Client: Which surface of the target does this nanobody cover? The target is a sensory histidine kinase/response regulator from Legionella, possibly a single domain of it.

Target sequence: MENNQGKRSSDALENKPDLLNLANFPLLNEQAGLNTANSKSVLAEMLTIMVNDSLPNDLARMKEAHDLNDWESTQNIAHKIKGGAVYLGTVRLKMACQHLEHYWKSGHSELLEPLYQQVITVINDSLEAMNDWLEKHG

Starting nanobody: QVQLVESGGGLVQAGGSLRLSCAASGSTSSIDRIGWYRQAPGKERELVAAIFSIFDFIYYADSVKGRFTISRDNAKNTVYLQMNSLKPEDTAVYYCAAYIKETNEEYWGQGTQVTVSS

In silico complex, binder last:
């Protein structure tokens, strides 16, 4: 019974976009960030702001909105995070935020929670990747 | 496409001030970085100051911090570089440059000469 129910769930998922698999996107594409910053020194300053200020603040705001079941605010914050991710080359973070934003705008709700949890996970992984880069080059 | 026209260069004595202007036209709402580079004779071109659209982040080279201020007037599509306490070492051709992330293209003005005499 459980195996049959899991198979039906698996079959349904095979016909939907794979919004929850971001493994093929890098956490940090250095060259994309360098194209924006024009030097490693400038990129280091921009990543420092992201790591120490912008992303931690947005993470806290997103968790607060989520705790209130305010999905409109939650996805608006994801949209803001996506904007920074485009410029700095945090590609997986960009995709995580985009998937949550796009899914919410489609009017569906069943995947909002797993998409949100993916954003939280990718934020933390992205912070680690940016800190690793800064340790090597900062 | 973006076109950039610099003005405001000239000859000034050490300790003096100049204000450079960079008038931008074309697809200016797409600009992700705009700022000033300089190149002294026999030297590599270096970034002096820039405004990034992300976080309104402003960059200054260490050699100009506290002396130069970059600013923007969006109504006039113009970026300014206020240069105070000028030194002979600031003598260079100053270029305005703009970068568009979407197309990965960089646009340059023709440059304006700044000469600081002892």
């Amino acid at each position: 019974m459980e195996n049959n129910q899991g198979k039906r769930s698996s079959d349904a998922l095979e016909n939907k976009p794979d919004l929850l698999n971001l493994a093929n996107f890098p956490l940090l594409n250095e060259q994309a960030g360098l194209n924006t910053a024009n030097s490693k020194s400038v990129l280091a300053e921009m990543l420092t702001i992201m790591v120490n200020d912008s992303l931690p603040n947005d993470l806290a705001r997103m968790k607060e909105a989520h705790d209130l079941n305010d999905w409109e605010s939650t996805q608006n914050i994801a949209h803001k995070i996506k904007g920074g991710a485009v410029y700095l080359g945090t590609v997986r973070l960009k995709m995580a935020c985009q998937h949550l934003e796009h899914y919410w705008k489609s009017g569906h709700s069943e995947l909002l929670e797993p998409l949100y949890q993916q954003v939280i996970t990718v934020i933390n992984d992205s912070l680690e990747a940016m800190n690793d880069w800064l340790e090597k080059h900062g | 496409q973006v076109q950039l026209v610099e003005s405001g260069g000239g000859l000034v004595q050490a300790g003096g001030s100049l204000r450079l202007s960079c008038a931008a036209s074309g697809s200016t709402s797409s600009i992700d970085r705009i700022g000033w580079y300089r190149q002294a004779p026999g030297k590599e071109r270096e970034l002096v100051a820039a405004i990034f659209s992300i976080f309104d982040f402003i960059y200054y080279a260490d050699s100009v911090k506290g002396r130069f201020t970059i600013s923007r007037d969006n109504a006039k599509n113009t970026v300014y570089l206020q240069m105070n306490s000028l030194k002979p070492e600031d003598t260079a051709v100053y270029y305005c440059a703009a970068y568009i992330k979407e197309t990965n293209e960089e646009y340059w003005g023709q440059g304006t000469q700044v000469t600081v005499s002892s």

Consultant: It covers a mostly helical face, from target Asn35 through Met46 and Ile49, and across to Tyr87. Numbering is sequential along each chain, with no antibody scheme. All structures and outcomes here are computed predictions, not measurements.

Client: How does a first step, F52T with Y99I, rank against the starting design?

Consultant: Far below it in predicted binding. Binder Phe52 in CDR2 rests against target Ala37, Val42 and Met46, while Tyr99 in CDR3 covers target Asn35 and Thr36. The variant has no reliable placement. Losing two rings may leave gaps, but I cannot separate their effects.

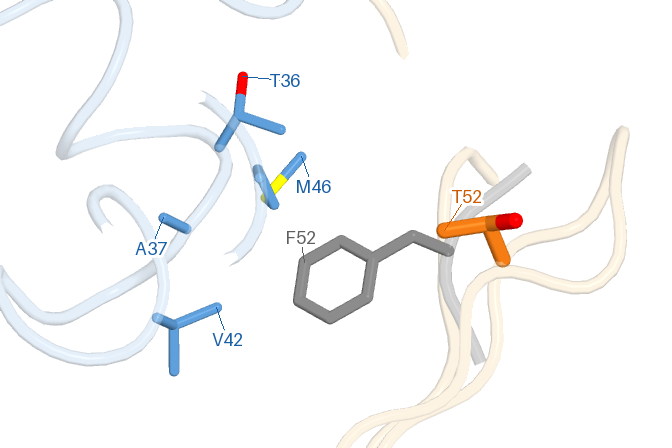
F52T overlaid on the earlier pose, with the old side chain gray, the new one orange, and target Thr36, Ala37, Val42 and Met46 blue. Dashes in these pictures mark polar contacts in a single prediction; the text counts only contacts that most of the models share.

Client: Does Y99T alone gain or lose affinity?

Consultant: It is predicted to lose a great deal, and its position on the target is uncertain. Threonine is probably too short to cover target Asn35 and Thr36 as the tyrosine does.

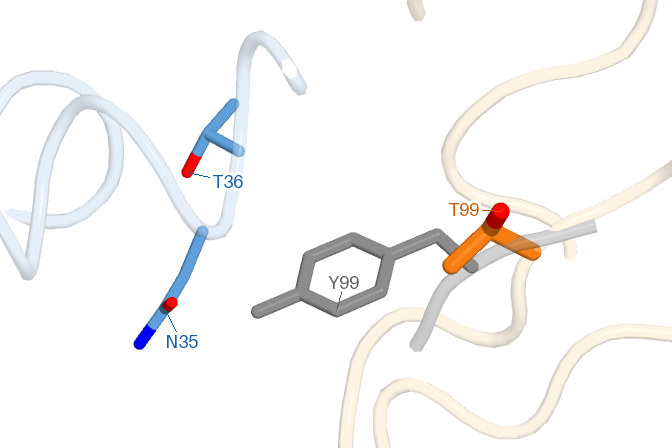
Y99T beside target Asn35 and Thr36.

Client: What's the verdict on R33Y with K101Y?

Consultant: Unfavorable: much weaker predicted binding. Binder Arg33 in CDR1 hydrogen-bonds to the backbone of target Asn35 and Thr36. Lys101 in CDR3 bonds to target Thr36 and the Ala32 backbone. Rigid rings may be unable to reproduce those bonds, though no dependable pose shows which mutation matters.

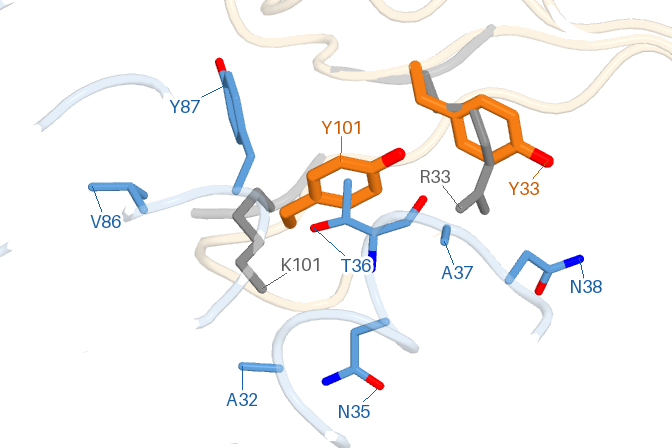
R33Y and K101Y overlaid on the earlier pose, near target Asn35, Thr36 and Tyr87.

Client: Where does F52S with F55N rank?

Consultant: Far below the start, as modelled. Binder Phe55 lies against target Ile49, Met50 and Ser54, extending the largely nonpolar contact made by binder Phe52. Two small polar side chains presumably cover that surface poorly, but their contacts cannot be assigned.

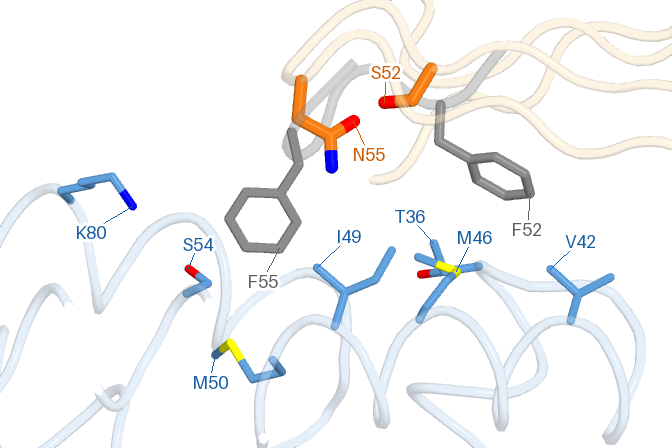
F52S and F55N overlaid on the earlier pose, near target Val42, Met46, Ile49 and Met50.

Client: Does I54F gain or lose affinity?

Consultant: It loses predicted affinity. Binder Ile54 fits against target Gly84, Tyr87 and Leu88. A phenyl ring may suit that spot less well, but without a trustworthy pose the cause stays open.

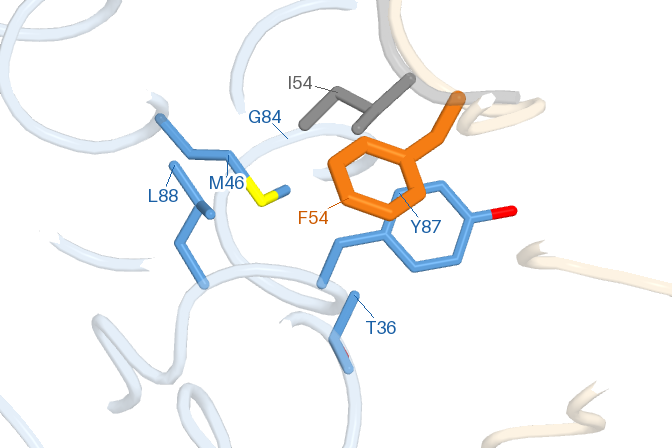
I54F overlaid on the earlier pose, near target Gly84, Tyr87 and Leu88.

Client: And the verdict on R33L with F52L?

Consultant: Unfavorable, with far weaker binding expected and no settled pose. Leucine cannot make the side-chain hydrogen bonds of binder Arg33, and it offers target Val42 and Met46 less surface than phenylalanine. Either loss could matter. The starting nanobody remains the best design so far.

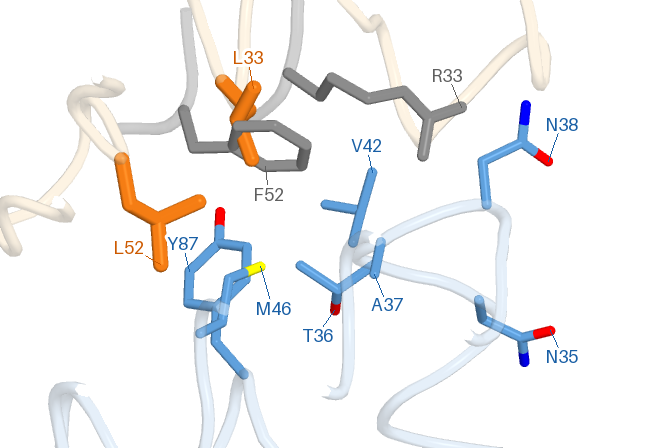
R33L and F52L near target Asn35, Thr36, Val42 and Met46.

Client: How does K101I rank?

Consultant: Above the start in predicted binding, so it carries forward. Binder Ile101 gives up the bonds to target Ala32 and Thr36 but still touches Tyr87. I infer that a nonpolar neighbor suits that ring, and that the lysine's bonds do not repay the cost of partly burying its charge.

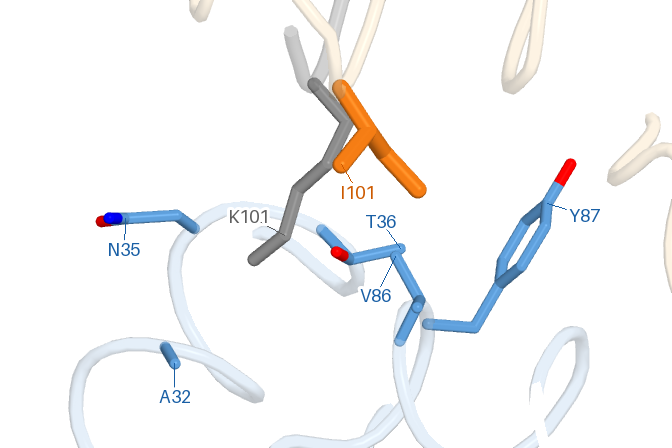
K101I near target Ala32, Thr36 and Tyr87.

Client: On that background, does D32Y with Y99L gain or lose affinity?

Consultant: It loses affinity in the prediction and is dropped. Binder Tyr32 touches target Thr36 and Tyr87 but lacks the aspartate's hydrogen bonds to Tyr87. Binder Leu99 only grazes target Asn35, and binder Arg33 loses its bond to that residue's backbone. Both mutations plausibly loosen this polar edge.

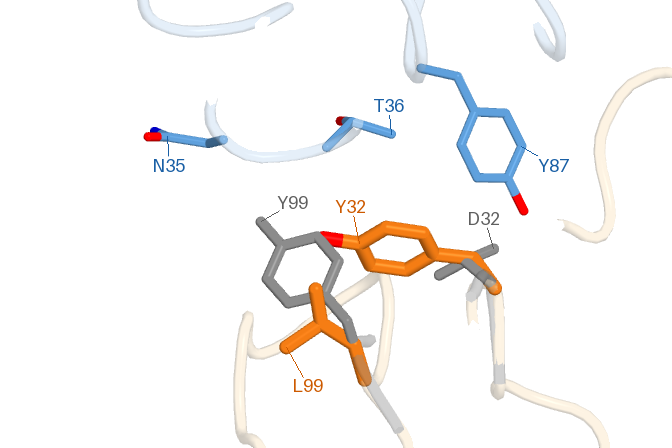
D32Y and Y99L near target Asn35, Thr36 and Tyr87.

Client: What's the binding verdict on F55M?

Consultant: Unfavorable: weaker computed binding. The methionine touches target Tyr87 and Leu88 but leaves Ile49, Met50 and Ser54, and binder Ser53 loses its bond to target Tyr87. A broad ring seems to span this patch better than a flexible chain.

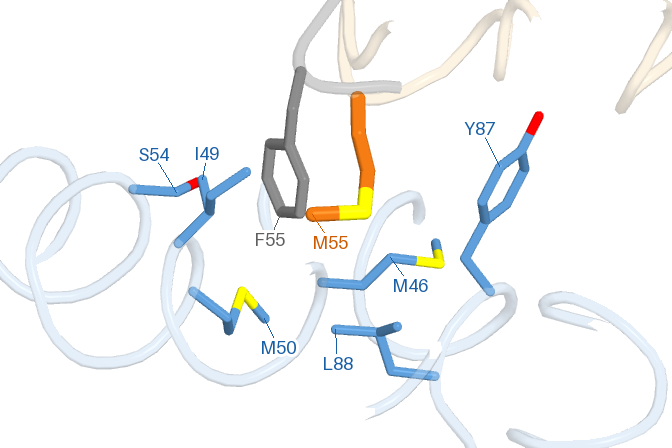
F55M among target Ile49, Met50, Ser54, Tyr87 and Leu88.

Client: How does F57Y with I101W rank against the best design so far?

Consultant: Below it, by prediction. Binder Tyr57 adds a hydrogen bond to target Glu45 and contact with Ile49, while binder Trp101 reaches target Val86. The bond from binder Ser53 to target Tyr87 disappears, but the contacts do not clearly explain the decline.

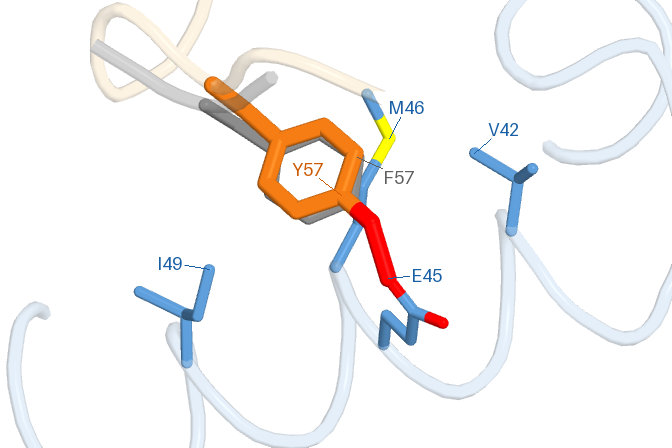
F57Y beside target Val42, Glu45, Met46 and Ile49.

Client: Does S53D with I54Y gain or lose affinity?

Consultant: It gains predicted affinity, and both mutations join K101I. Binder Tyr54 lies over target Gly83, Gly84 and Tyr87, hydrogen-bonding to the backbone of Lys80 and Gly84. Binder residues 53 and 54 both bond to target Tyr87 through their own backbones. Glycines leave a helix's main chain accessible, so the hydroxyl may supply what phenylalanine lacks here, although Asp53 could share the credit.

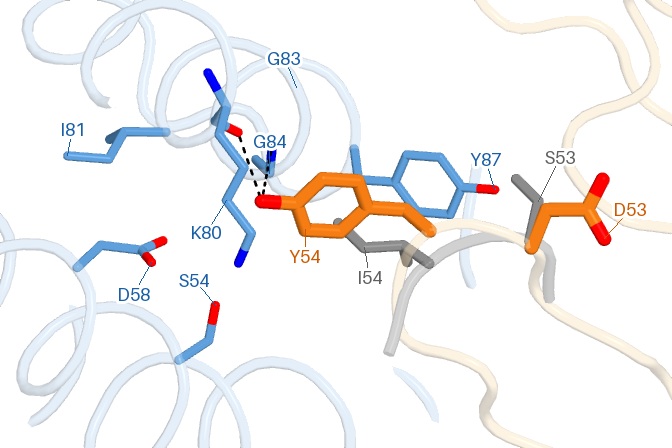
S53D and I54Y near target Lys80, Gly83, Gly84 and Tyr87.

Client: What's the verdict on F52Y with Y59G?

Consultant: Favorable: stronger modelled binding, so both are kept. Binder Tyr52 retains the ring's contacts with target Val42 and Met46 and adds a hydrogen bond to the Ala37 backbone. Binder Arg33 also gains a bond to target Asn38, while binder Gly59 scarcely reaches Val42 on the target. The new hydroxyl is a plausible cause, but this step does not isolate it.

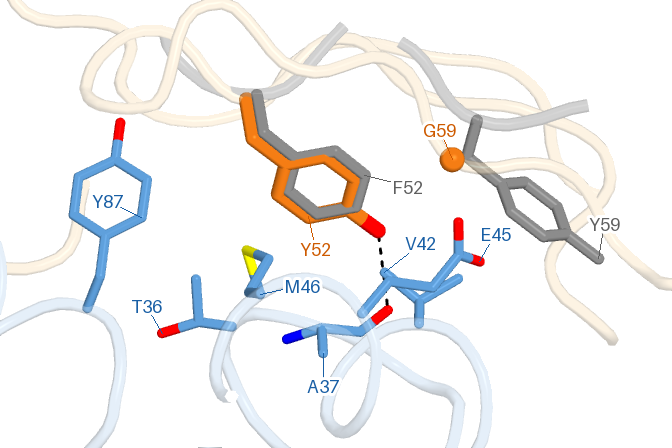
F52Y and Y59G near target Ala37, Val42 and Met46.

Client: Where does F57N rank?

Consultant: Above the best design so far in predicted binding, and it carries forward. Binder Asn57 still touches target Glu45 and Ile49 but leaves Met46. Elsewhere, binder Asp32 gains a bond to target Tyr87. A small polar residue may sit more comfortably beside the charged glutamate than a ring does.

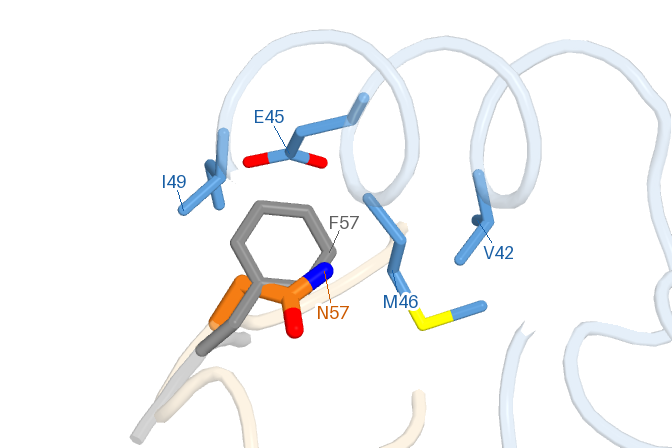
F57N beside target Glu45, Met46 and Ile49.

Client: Does I58E with G59Y gain or lose affinity?

Consultant: It is expected to gain, and both mutations stay. The restored binder Tyr59 covers target Asn38, Ser39 and Val42, whereas binder Glu58 hardly meets the target. Binder Asn57 now hydrogen-bonds to target Glu45, and binder Tyr52 replaces framework Tyr37 in bonding to target Asn38. The contacts point toward the tyrosine, without excluding a role for Glu58.

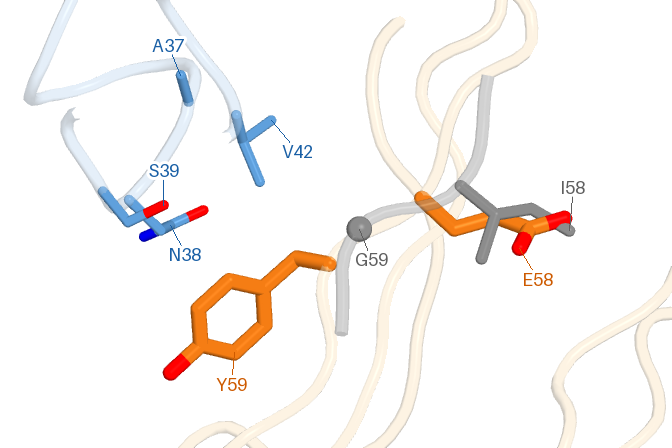
I58E and G59Y near target Asn38, Ser39 and Val42.

Client: What's the verdict on N57Q?

Consultant: Unfavorable: far weaker predicted binding, so asparagine stays. Glutamine touches target Ile49 but loses the Glu45 bond and the Met46 contact, and binder Tyr59 leaves target Asn38. One extra methylene apparently carries the amide past its partner.

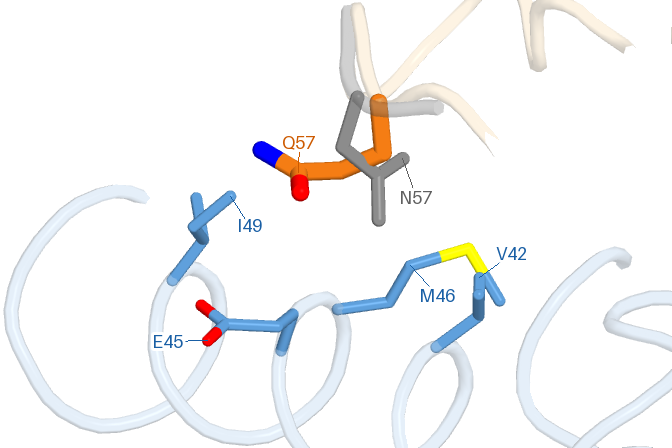
N57Q beside target Glu45, Met46 and Ile49.

Client: How does Y54I with F55M rank?

Consultant: Far below the best design so far, as computed, with no credible pose. Isoleucine lacks the hydroxyl that binder Tyr54 offers target Lys80. Methionine replaces a ring reaching from target Met46, Ile49 and Met50 across to Gly84, Tyr87 and Leu88. Together they probably disrupt the center of the interface.

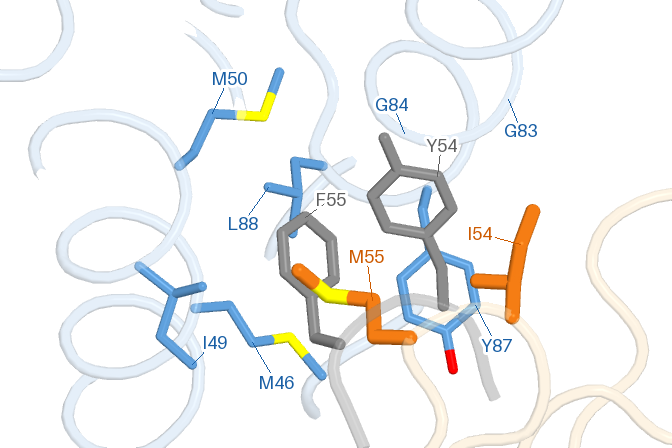
Y54I and F55M near target Met46, Met50, Gly84 and Tyr87.

Client: Which design is best overall?

Consultant: The one carrying F52Y, S53D, I54Y, F57N, I58E and K101I. Its predicted binding is far better than the start's, and its interface is modelled with confidence.

Final sequence: QVQLVESGGGLVQAGGSLRLSCAASGSTSSIDRIGWYRQAPGKERELVAAIYDYFDNEYYADSVKGRFTISRDNAKNTVYLQMNSLKPEDTAVYYCAAYIIETNEEYWGQGTQVTVSS

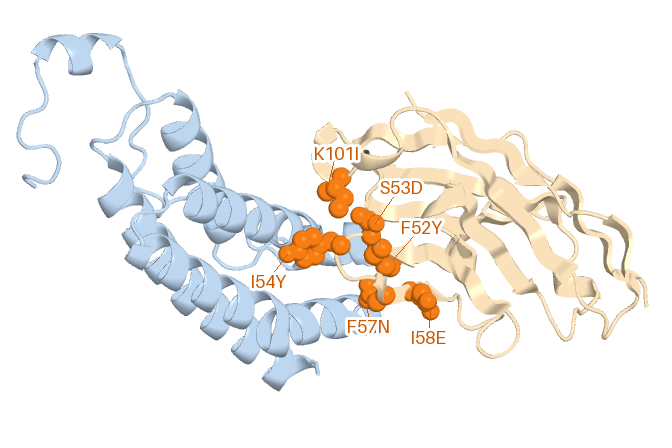
The final complex, with the target pale blue, the binder pale orange and side chains that differ from the start as orange spheres.

Client: So what does this target want from a binder?

Consultant: The predictions favor an aromatic CDR2 core. Binder Phe55 spans the nonpolar patch, while Tyr52 and Tyr54 combine ring packing with bonds to the target backbone at Ala37 and Lys80. Around that core they favor a short amide at binder position 57 facing target Glu45, and tyrosine at 59 over the target's Asn38 loop. Target Tyr87 is surrounded by the core, binder Asp32 and the nonpolar Ile101. Binder Arg33 and Tyr99 look worth keeping, although Arg33 is only changed in pairs and Tyr99 is not among the final contacts.

They disfavor trading the rings at binder positions 52, 55 and 99 for smaller or flexible side chains, placing phenylalanine at 54, and lengthening Asn57 to glutamine. Large aromatics at 32 or 101 are also suspect, though that evidence comes only from paired mutations.